A methionine in one of the helices of a Rhodococcus sp. 1163 PadR family transcriptional regulator offered a flexible, hydrophobic side chain amid a largely polar surface. This site, which also took in neighbouring strands and loops, was the target of a nanobody (VHH) of 116 residues.

Target sequence: MAKQGRDVRGLARFGEPGVLVLLSLSGGAKHGYAITADVLEQTGLQLGPGTLYGALTKMVDLGLISPLPSDDRRRPYEITMSGREALTAQIATWSRIVDTGRTRLAPA

Starting nanobody: QVQLQESGGGLVQAGGSLRLSCAASGNISIIHEMGWYRQAPGKEREFVAGIRRYRTNYADSVKGRFTISRDNAKNTVYLQMNSLKPEDTAVYYCAAMNRYTTALYWGQGTQVTVSS

Modelled complex:
């Protein structure tokens, strides 16, 4: 296993592709390319195609998003109530972390 | 505008059953998912169950005990709650999600109390 703690960017950038997908889909249903573009626009983060596809598949299995009916190869996805709740809970957790961090790091 | 009206709450002994109903009216064509949330005293509102065209989803805490269903002709969803536990005591809220904005419309809530 790779040793942790060398770069805080490693801690922050891993483990969040599902939340970014939920964030994008909370703004409306869209297909994979549009999700990637929206995430880049809104957050500055780039979701690779393999990461995106893996997250979409897992999130459909978990019931957090749902594929829409489509006749073509580009299938749109939409957020479910379960997905919205997962996103809301994650934002609440991040909000508490941010508030605590700002308080403890504030200048005297 | 969408209006949601819950009914069916009440007091029940542990191990018992209740069935909640939620009738939707108004501009219902913009809704593609309906469901139930609950809020116990001193706790945050939490997702319970949702139903959309072909799929249902449940919170882990209720899976196997609660069943959501829909009567499309009446624009009504139901929550069948079996094997009720005191931990299920809460105000249950019907919710409907706007497909375009993903915002939730809420009912007024119905109290469910499970006594031991």
């Amino acid at each position: 296993m790779a040793k942790q703690g060398r770069d805080v960017r490693g801690l922050a950038r891993f483990g969040e592709p599902g939340v970014l997908v939920l964030l994008s889909l909370s703004g409306g249903a869209k297909h994979g390319y549009a999700i990637t573009a929206d995430v880049l626009e809104q957050t500055g983060l780039q979701l690779g195609p393999g990461t995106l596809y893996g997250a979409l598949t897992k999130m459909v299995d978990l019931g957090l998003i749902s594929p829409l009916p489509s006749d073509d190869r580009r299938r749109p996805y939409e957020i479910t109530m379960s997905g919205r709740e997962a996103l809301t809970a994650q934002i609440a957790t991040w909000s508490r972390i941010v508030d605590t961090g700002r308080t403890r790091l504030a200048p005297a | 505008q969408v209006q949601l009206q819950e009914s069916g709450g009440g007091l029940v002994q542990a191990g018992g059953s209740l069935r909640l109903s939620c009738a939707a009216s108004g501009n219902i064509s913009i809704i593609h998912e309906m469901g139930w949330y609950r809020q116990a005293p001193g706790k945050e509102r939490e997702f319970v169950a949702g139903i959309r065209r072909y799929r249902t989803n449940y919170a882990d805490s209720v899976k196997g005990r609660f069943t959501i269903s829909r009567d499309n002709a009446k624009n009504t969803v139901y929550l069948q709650m079996n094997s009720l536990k005191p931990e299920d005591t809460a105000v249950y809220y019907c919710a409907a999600m706007n497909r375009y904005t993903t915002a939730l419309y809420w009912g007024q809530g119905t109290q469910v109390t499970v006594s031991s």

Residues were numbered sequentially along each chain, not by an antibody scheme. All structures and all changes in binding came from computation, and none was measured. At each step a script mutated the template, meaning the best design so far, and the variant was compared with it.

In the starting model, the target's methionine, M81, lay against nanobody residues E33 in CDR1, F47 in the framework and M97 in CDR3. E33 also hydrogen-bonded to its backbone. In CDR2, R52 formed a salt bridge with the target's E78 and a hydrogen bond with its S66. In CDR3, T102 reached the target's S26, I79 and R84, while L104 rested on R84.

The first step, R53N in CDR2, left computed binding essentially unchanged. The arginine had only grazed the target's loop residue P69, and the asparagine made no lasting contact. A side chain so peripheral probably had little to lose by giving up length and charge, and the starting design remained the template.

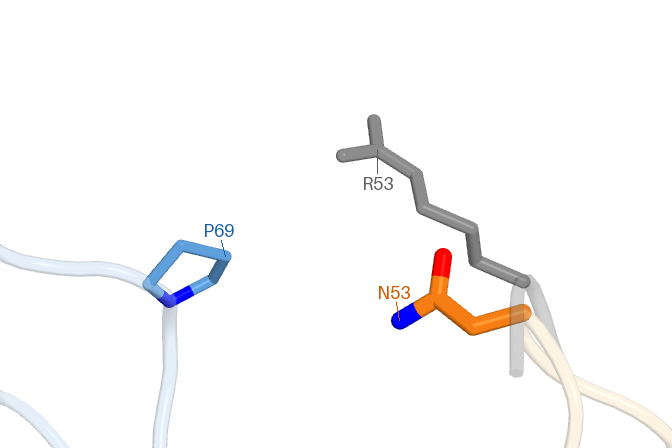
R53N beside target P69, with the old side chain in gray, the new one in orange and the target's residues in blue. Here and below, any dashes link polar atoms that lie close in one sampled model; the discussion ignores those that don't recur across predictions.

With A95K, at the base of CDR3, predicted affinity was far lower. The alanine had been at the edge of contact with target M81, and the lysine variant could not be placed reliably on the target. A long, charged side chain may have been hard to accommodate so near the methionine.

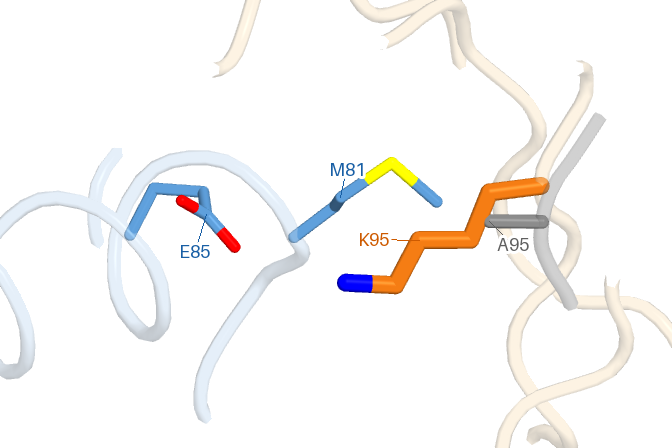
A95K with target M81 and E85.

R52Y in CDR2 ranked level with the template and was not kept. The tyrosine gave up the salt bridge to target E78 and the hydrogen bond to S66, but it still lay against S66 and formed a hydrogen bond to E78. The nanobody's R53 also settled onto P69. These gains plausibly offset the losses, suggesting that a positive charge was dispensable here.

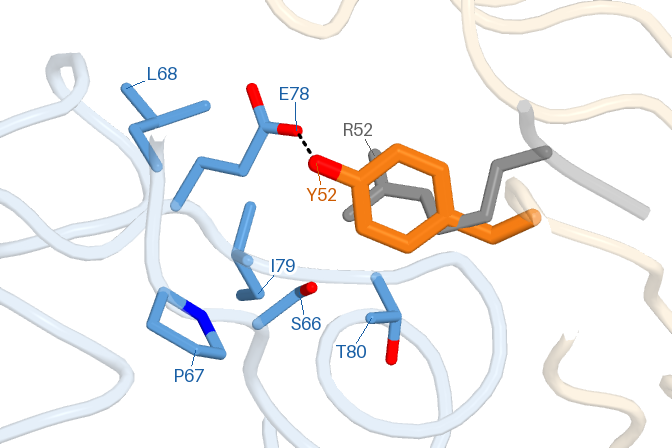
R52Y among target S66, L68, E78 and T80.

Computed binding went down steeply with E33H in CDR1. The glutamate had fitted against target T80 and M81 and hydrogen-bonded to the M81 backbone, whereas the histidine gave no trustworthy model of the complex. A carboxylate is well suited to accepting a bond from a backbone amide, and a rigid ring probably could not reproduce that arrangement.

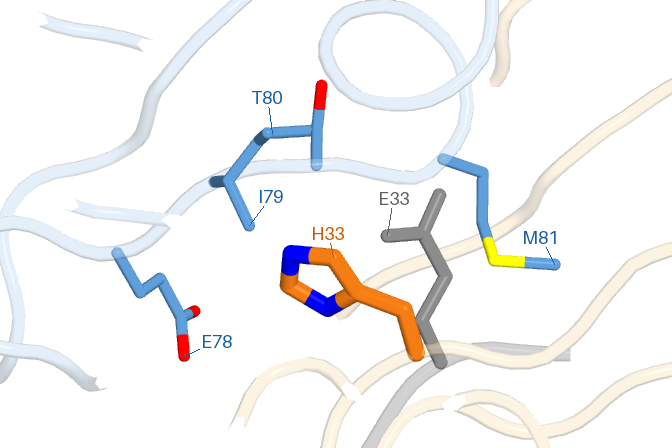
E33H beside the target segment from E78 to M81.

G35P, also in CDR1, ranked far below the template. The glycine had just brushed target M81, and with proline the binding mode became uncertain. Proline adds bulk and removes a backbone amide hydrogen, so it could have crowded the methionine or disturbed the nanobody's own structure.

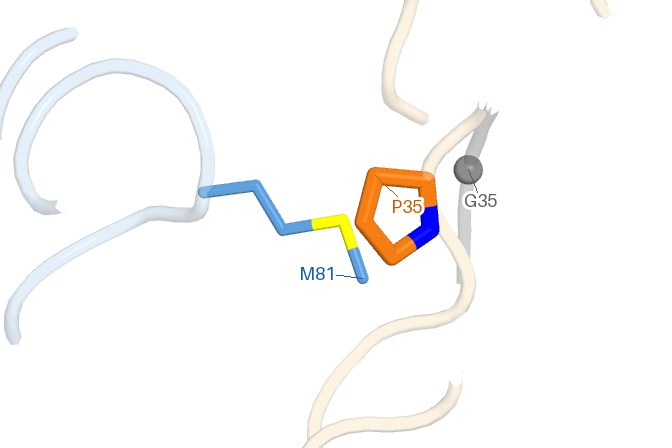
G35P, laid onto the earlier design's pose, with target M81.

At the adjacent position, M34W made no real difference to predicted affinity and was set aside. Both side chains had only marginal contact with target M81, although the nanobody's R52 lost its hydrogen bond to S66. Residue 34 usually points into the core of a nanobody, which might explain why extra bulk mattered little at the interface.

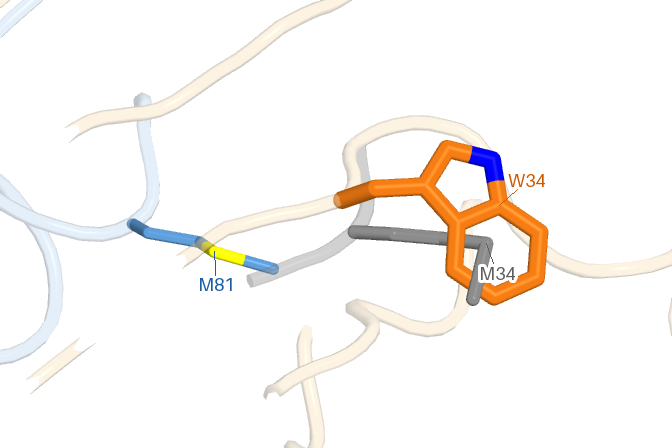
M34W near target M81.

L104N in CDR3 lowered computed binding. The leucine had leaned on target R84, and the asparagine variant had no well-determined position on the target. Arginine carries a hydrocarbon stretch beneath its charged tip, which a leucine could presumably cover better than a shorter, polar amide.

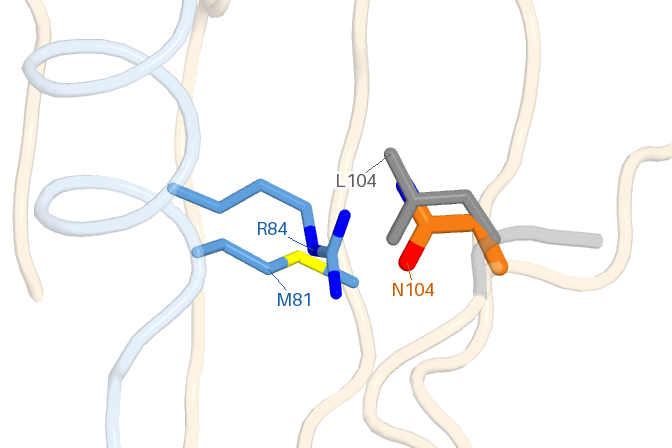
L104N with target M81 and R84.

The next step, H32N/T102S, ranked higher and became the template. In CDR1, H32 had made no persistent contact, but N32 lay against target E78 and hydrogen-bonded to it, as an amide readily does with a carboxylate. In CDR3, S102 lost the threonine's packing on I79, and its hydrogen bond moved from the backbone of target S26 to that of L25. It kept both the contact with S26 and the bond from its own backbone to R84. Neither mutation was tried alone, so the gain could not be assigned to either.

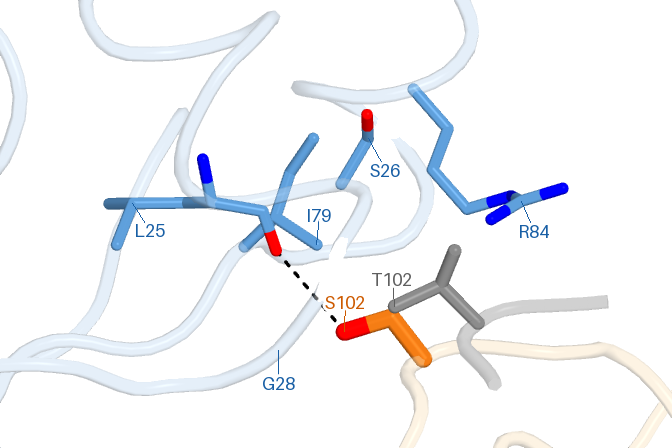
T102S among target L25, S26, I79 and R84.

Predicted affinity was much lower for E33R. The glutamate had still held target T80 and M81, with its hydrogen bond to the M81 backbone, but no dependable complex emerged for the arginine. Like histidine, arginine lacks a carboxylate and is bulkier, which strengthened the inference that this spot needed a hydrogen-bond acceptor of the right shape.

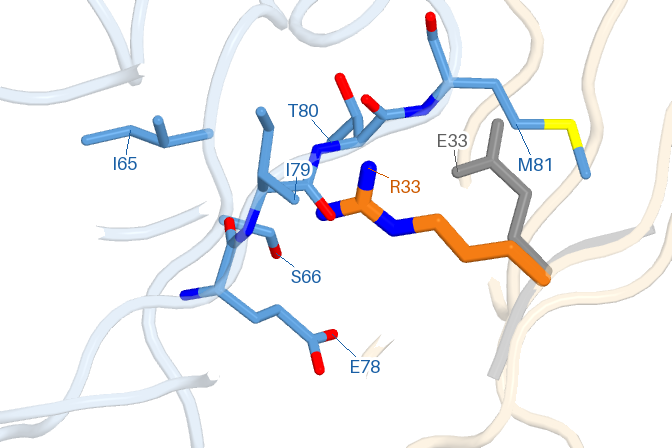
E33R, laid onto the earlier design's pose, with target S66, E78, T80 and M81.

R52F/T101V sent computed binding sharply down. In the template, R52 had lain on target E78 and T80 with its salt bridge intact, while T101 in CDR3 had only skimmed S26, G27 and G28. The variant's placement was unresolved. Unlike the tolerated tyrosine, phenylalanine offered no polar group to the strand residues, but the simultaneous loss of the threonine hydroxyl left the cause open.

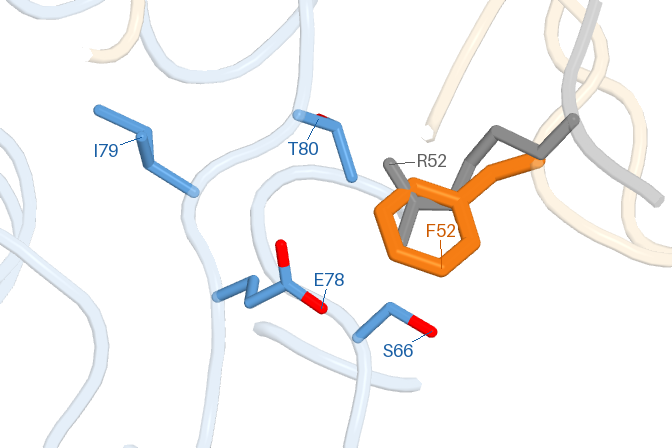
R52F with target S66, E78, I79 and T80.

Y100E in CDR3 ranked about the same as the template, which stayed in place. The tyrosine had made glancing contact with target G28 and A29, and the glutamate did likewise with G27 and G28. Tolerance of an acid in place of an aromatic ring suggested that this position was largely exposed to solvent.

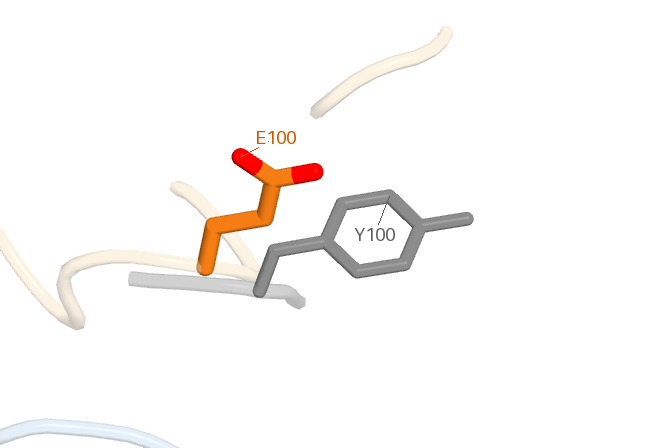
Y100E, with no target residue close enough to be drawn.

Computed binding went up with R55Q in CDR2, and the mutation was carried forward. The arginine had hydrogen-bonded to the backbones of target V60 and D61, whereas the glutamine only lightly touched G63 and S66. Elsewhere in the nanobody, S102 gained a bond to the S26 backbone and M97 lost its packing on R84. These contacts did not readily explain the improvement, though a shorter, neutral side chain may have let the nanobody seat more comfortably.

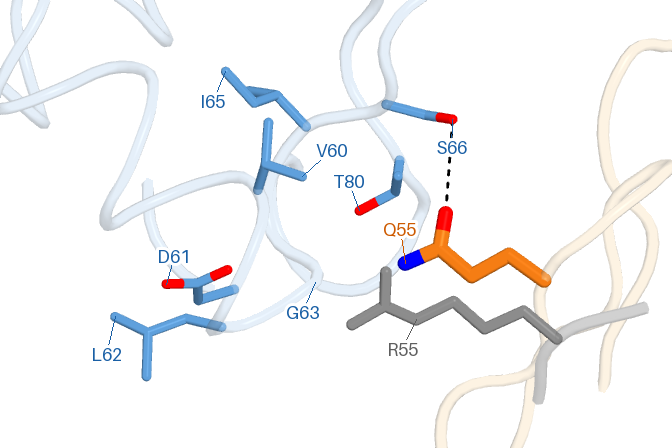
R55Q with target V60, D61, G63 and S66.

G35F ranked much lower than the new template. The glycine had again been just within reach of target M81, and the phenylalanine variant yielded no credible binding geometry. Although an aromatic ring can pair well with methionine, there was probably no room for one here.

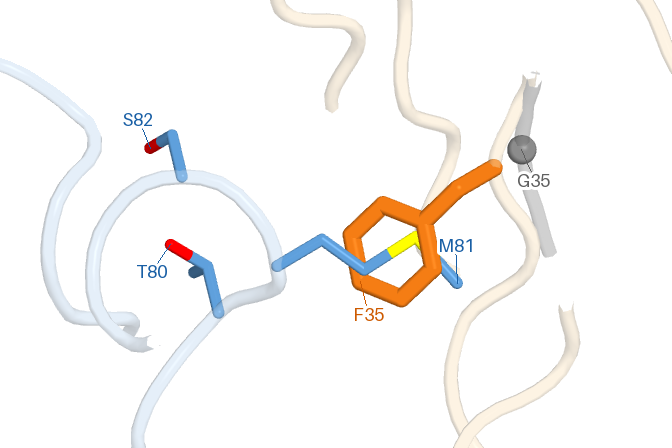
G35F, laid onto the earlier design's pose, with target T80, M81 and S82.

For L104V, predicted affinity was far lower. The valine contacted target M81 and R84 just as the leucine had, but the nanobody's F47 came away from M81, and N57 and S102 lost their hydrogen bonds to the backbones of G63 and S26. Hydrophobicity alone thus seemed insufficient. Valine and asparagine are both smaller than leucine, whose reach and shape may have helped set the angle of the whole interface.

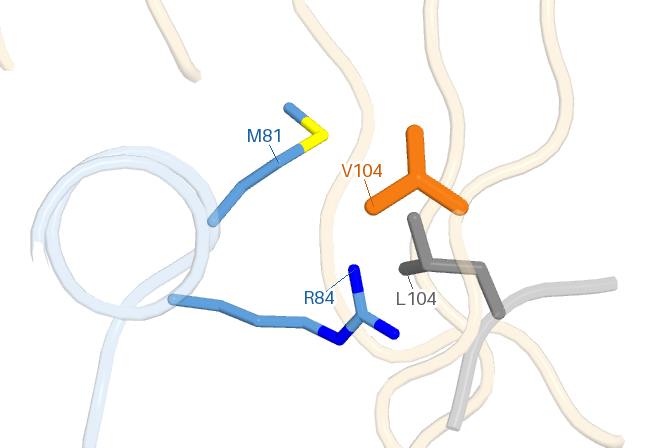
L104V against target M81 and R84.

S102V neither raised nor lowered computed binding appreciably, and serine was retained. The valine could not hydrogen-bond to the backbone of target S26, but it nestled against S26, I79 and R84 and kept its own backbone bond to R84. Meanwhile the nanobody's N32 lost packing on E78, and M97 on I79. Added nonpolar contact at position 102 apparently balanced these losses.

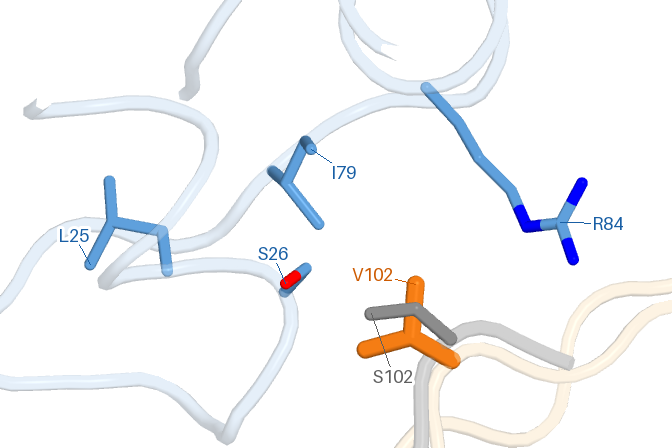
S102V among target L25, S26, I79 and R84.

G35Y brought a large drop in predicted affinity. The glycine's faint contact with target M81 gave way to a complex that could not be modelled with confidence. Proline, phenylalanine and tyrosine had now all fared similarly, which suggested that glycine was valuable for the space it left.

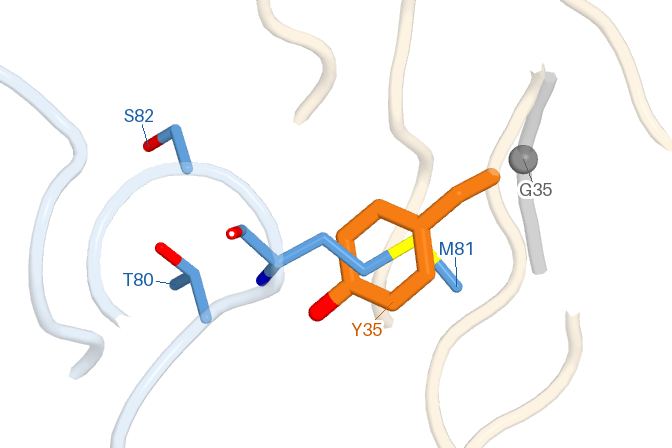
G35Y, laid onto the earlier design's pose, with target T80, M81 and S82.

N57R in CDR2 ranked lower. The asparagine had hydrogen-bonded to the backbone of G63, in a target loop, while the arginine merely rested against that residue. The nanobody's R52 regained its bond to S66, but E33 lost its packing on T80. A short amide probably matched the distance to the glycine backbone better than a long, flexible side chain.

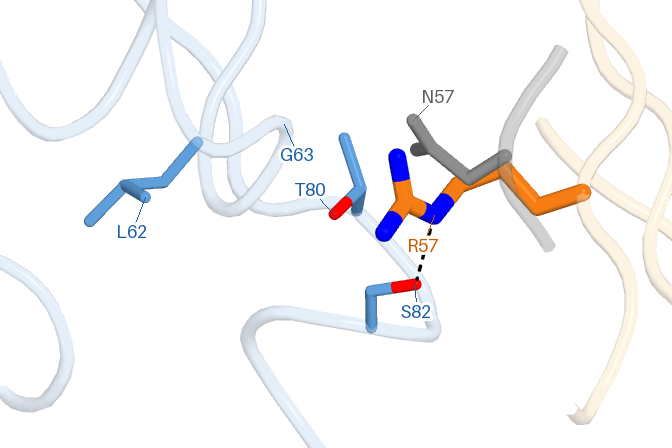
N57R with target L62, G63, T80 and S82.

Computed binding went down with A96Y in CDR3. Neither alanine nor tyrosine had more than slight contact with target M81, so the changes lay elsewhere. The nanobody's M97 picked up R84, S102 switched its hydrogen bond from the S26 backbone to that of L25, and N57 lost its bond to G63. The larger residue may have acted indirectly, by displacing the loop.

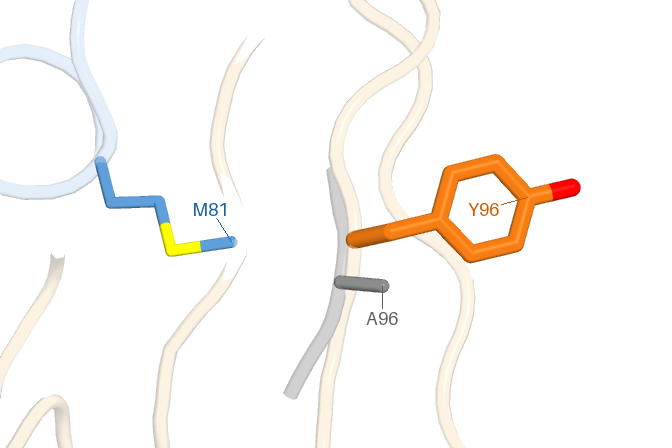
A96Y near target M81.

R52N ranked far higher and replaced the template. The arginine had spread across target S66, E78 and T80 and formed the salt bridge with E78, whereas the asparagine simply hydrogen-bonded to S66. With this change, the nanobody's Y54 came to lie on the target loop residues L68 and P69, and M97 recovered its contact with R84. A compact polar residue plausibly allowed CDR2 to approach more closely, and the new packing appeared to outweigh the lost salt bridge.

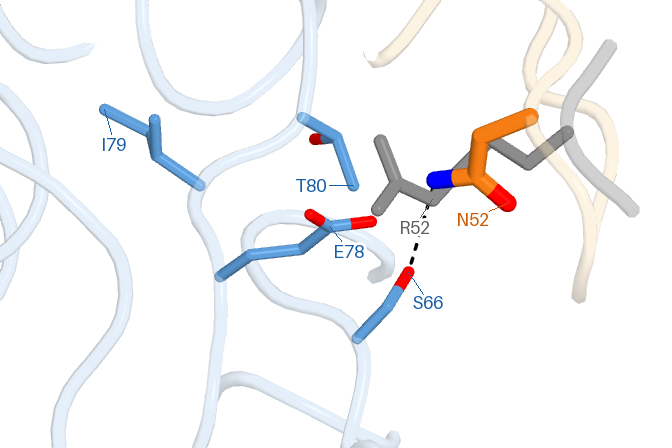
R52N with target S66, E78, I79 and T80.

The best design overall was therefore H32N/R52N/R55Q/T102S. It ranked far above the starting nanobody, and its interface was predicted with confidence.

Final nanobody: QVQLQESGGGLVQAGGSLRLSCAASGNISIINEMGWYRQAPGKEREFVAGINRYQTNYADSVKGRFTISRDNAKNTVYLQMNSLKPEDTAVYYCAAMNRYTSALYWGQGTQVTVSS

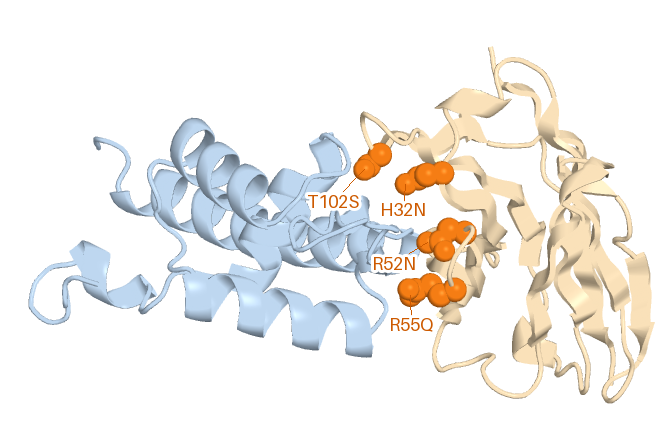
The whole final complex, with the target in pale blue, the nanobody in pale orange and the side chains that differ from the start as orange spheres.

Taken together, the predictions favored a close fit around target M81. The nanobody's E33 bonded to its backbone, F47 and M97 enclosed its side chain, and G35 seemed to leave it room. Leucine was preferred at position 104, against target R84, and the framework residue Y37 hydrogen-bonded to target E85. Y37, F47 and M97 were never mutated, so their roles rested on modelled contacts alone.

Around this centre, the predictions favored neutral amides on the nanobody: N32 facing target E78, N52 and Q55 bonding to S66 in the final model, and N57 bonding to the G63 backbone. The aromatic Y54 covered target L68 and P69. Position 102 accommodated a small residue, polar or not, with its backbone bonded to R84, while positions 34, 53 and 100 tolerated the substitutions tried. The predictions argued against replacing E33 with histidine or arginine, shrinking L104, putting proline or an aromatic ring at position 35, and placing large side chains at 95 or 96. They also disfavored arginine at 52, 55 and 57, where shorter amides ranked higher even at the cost of a salt bridge or backbone hydrogen bonds.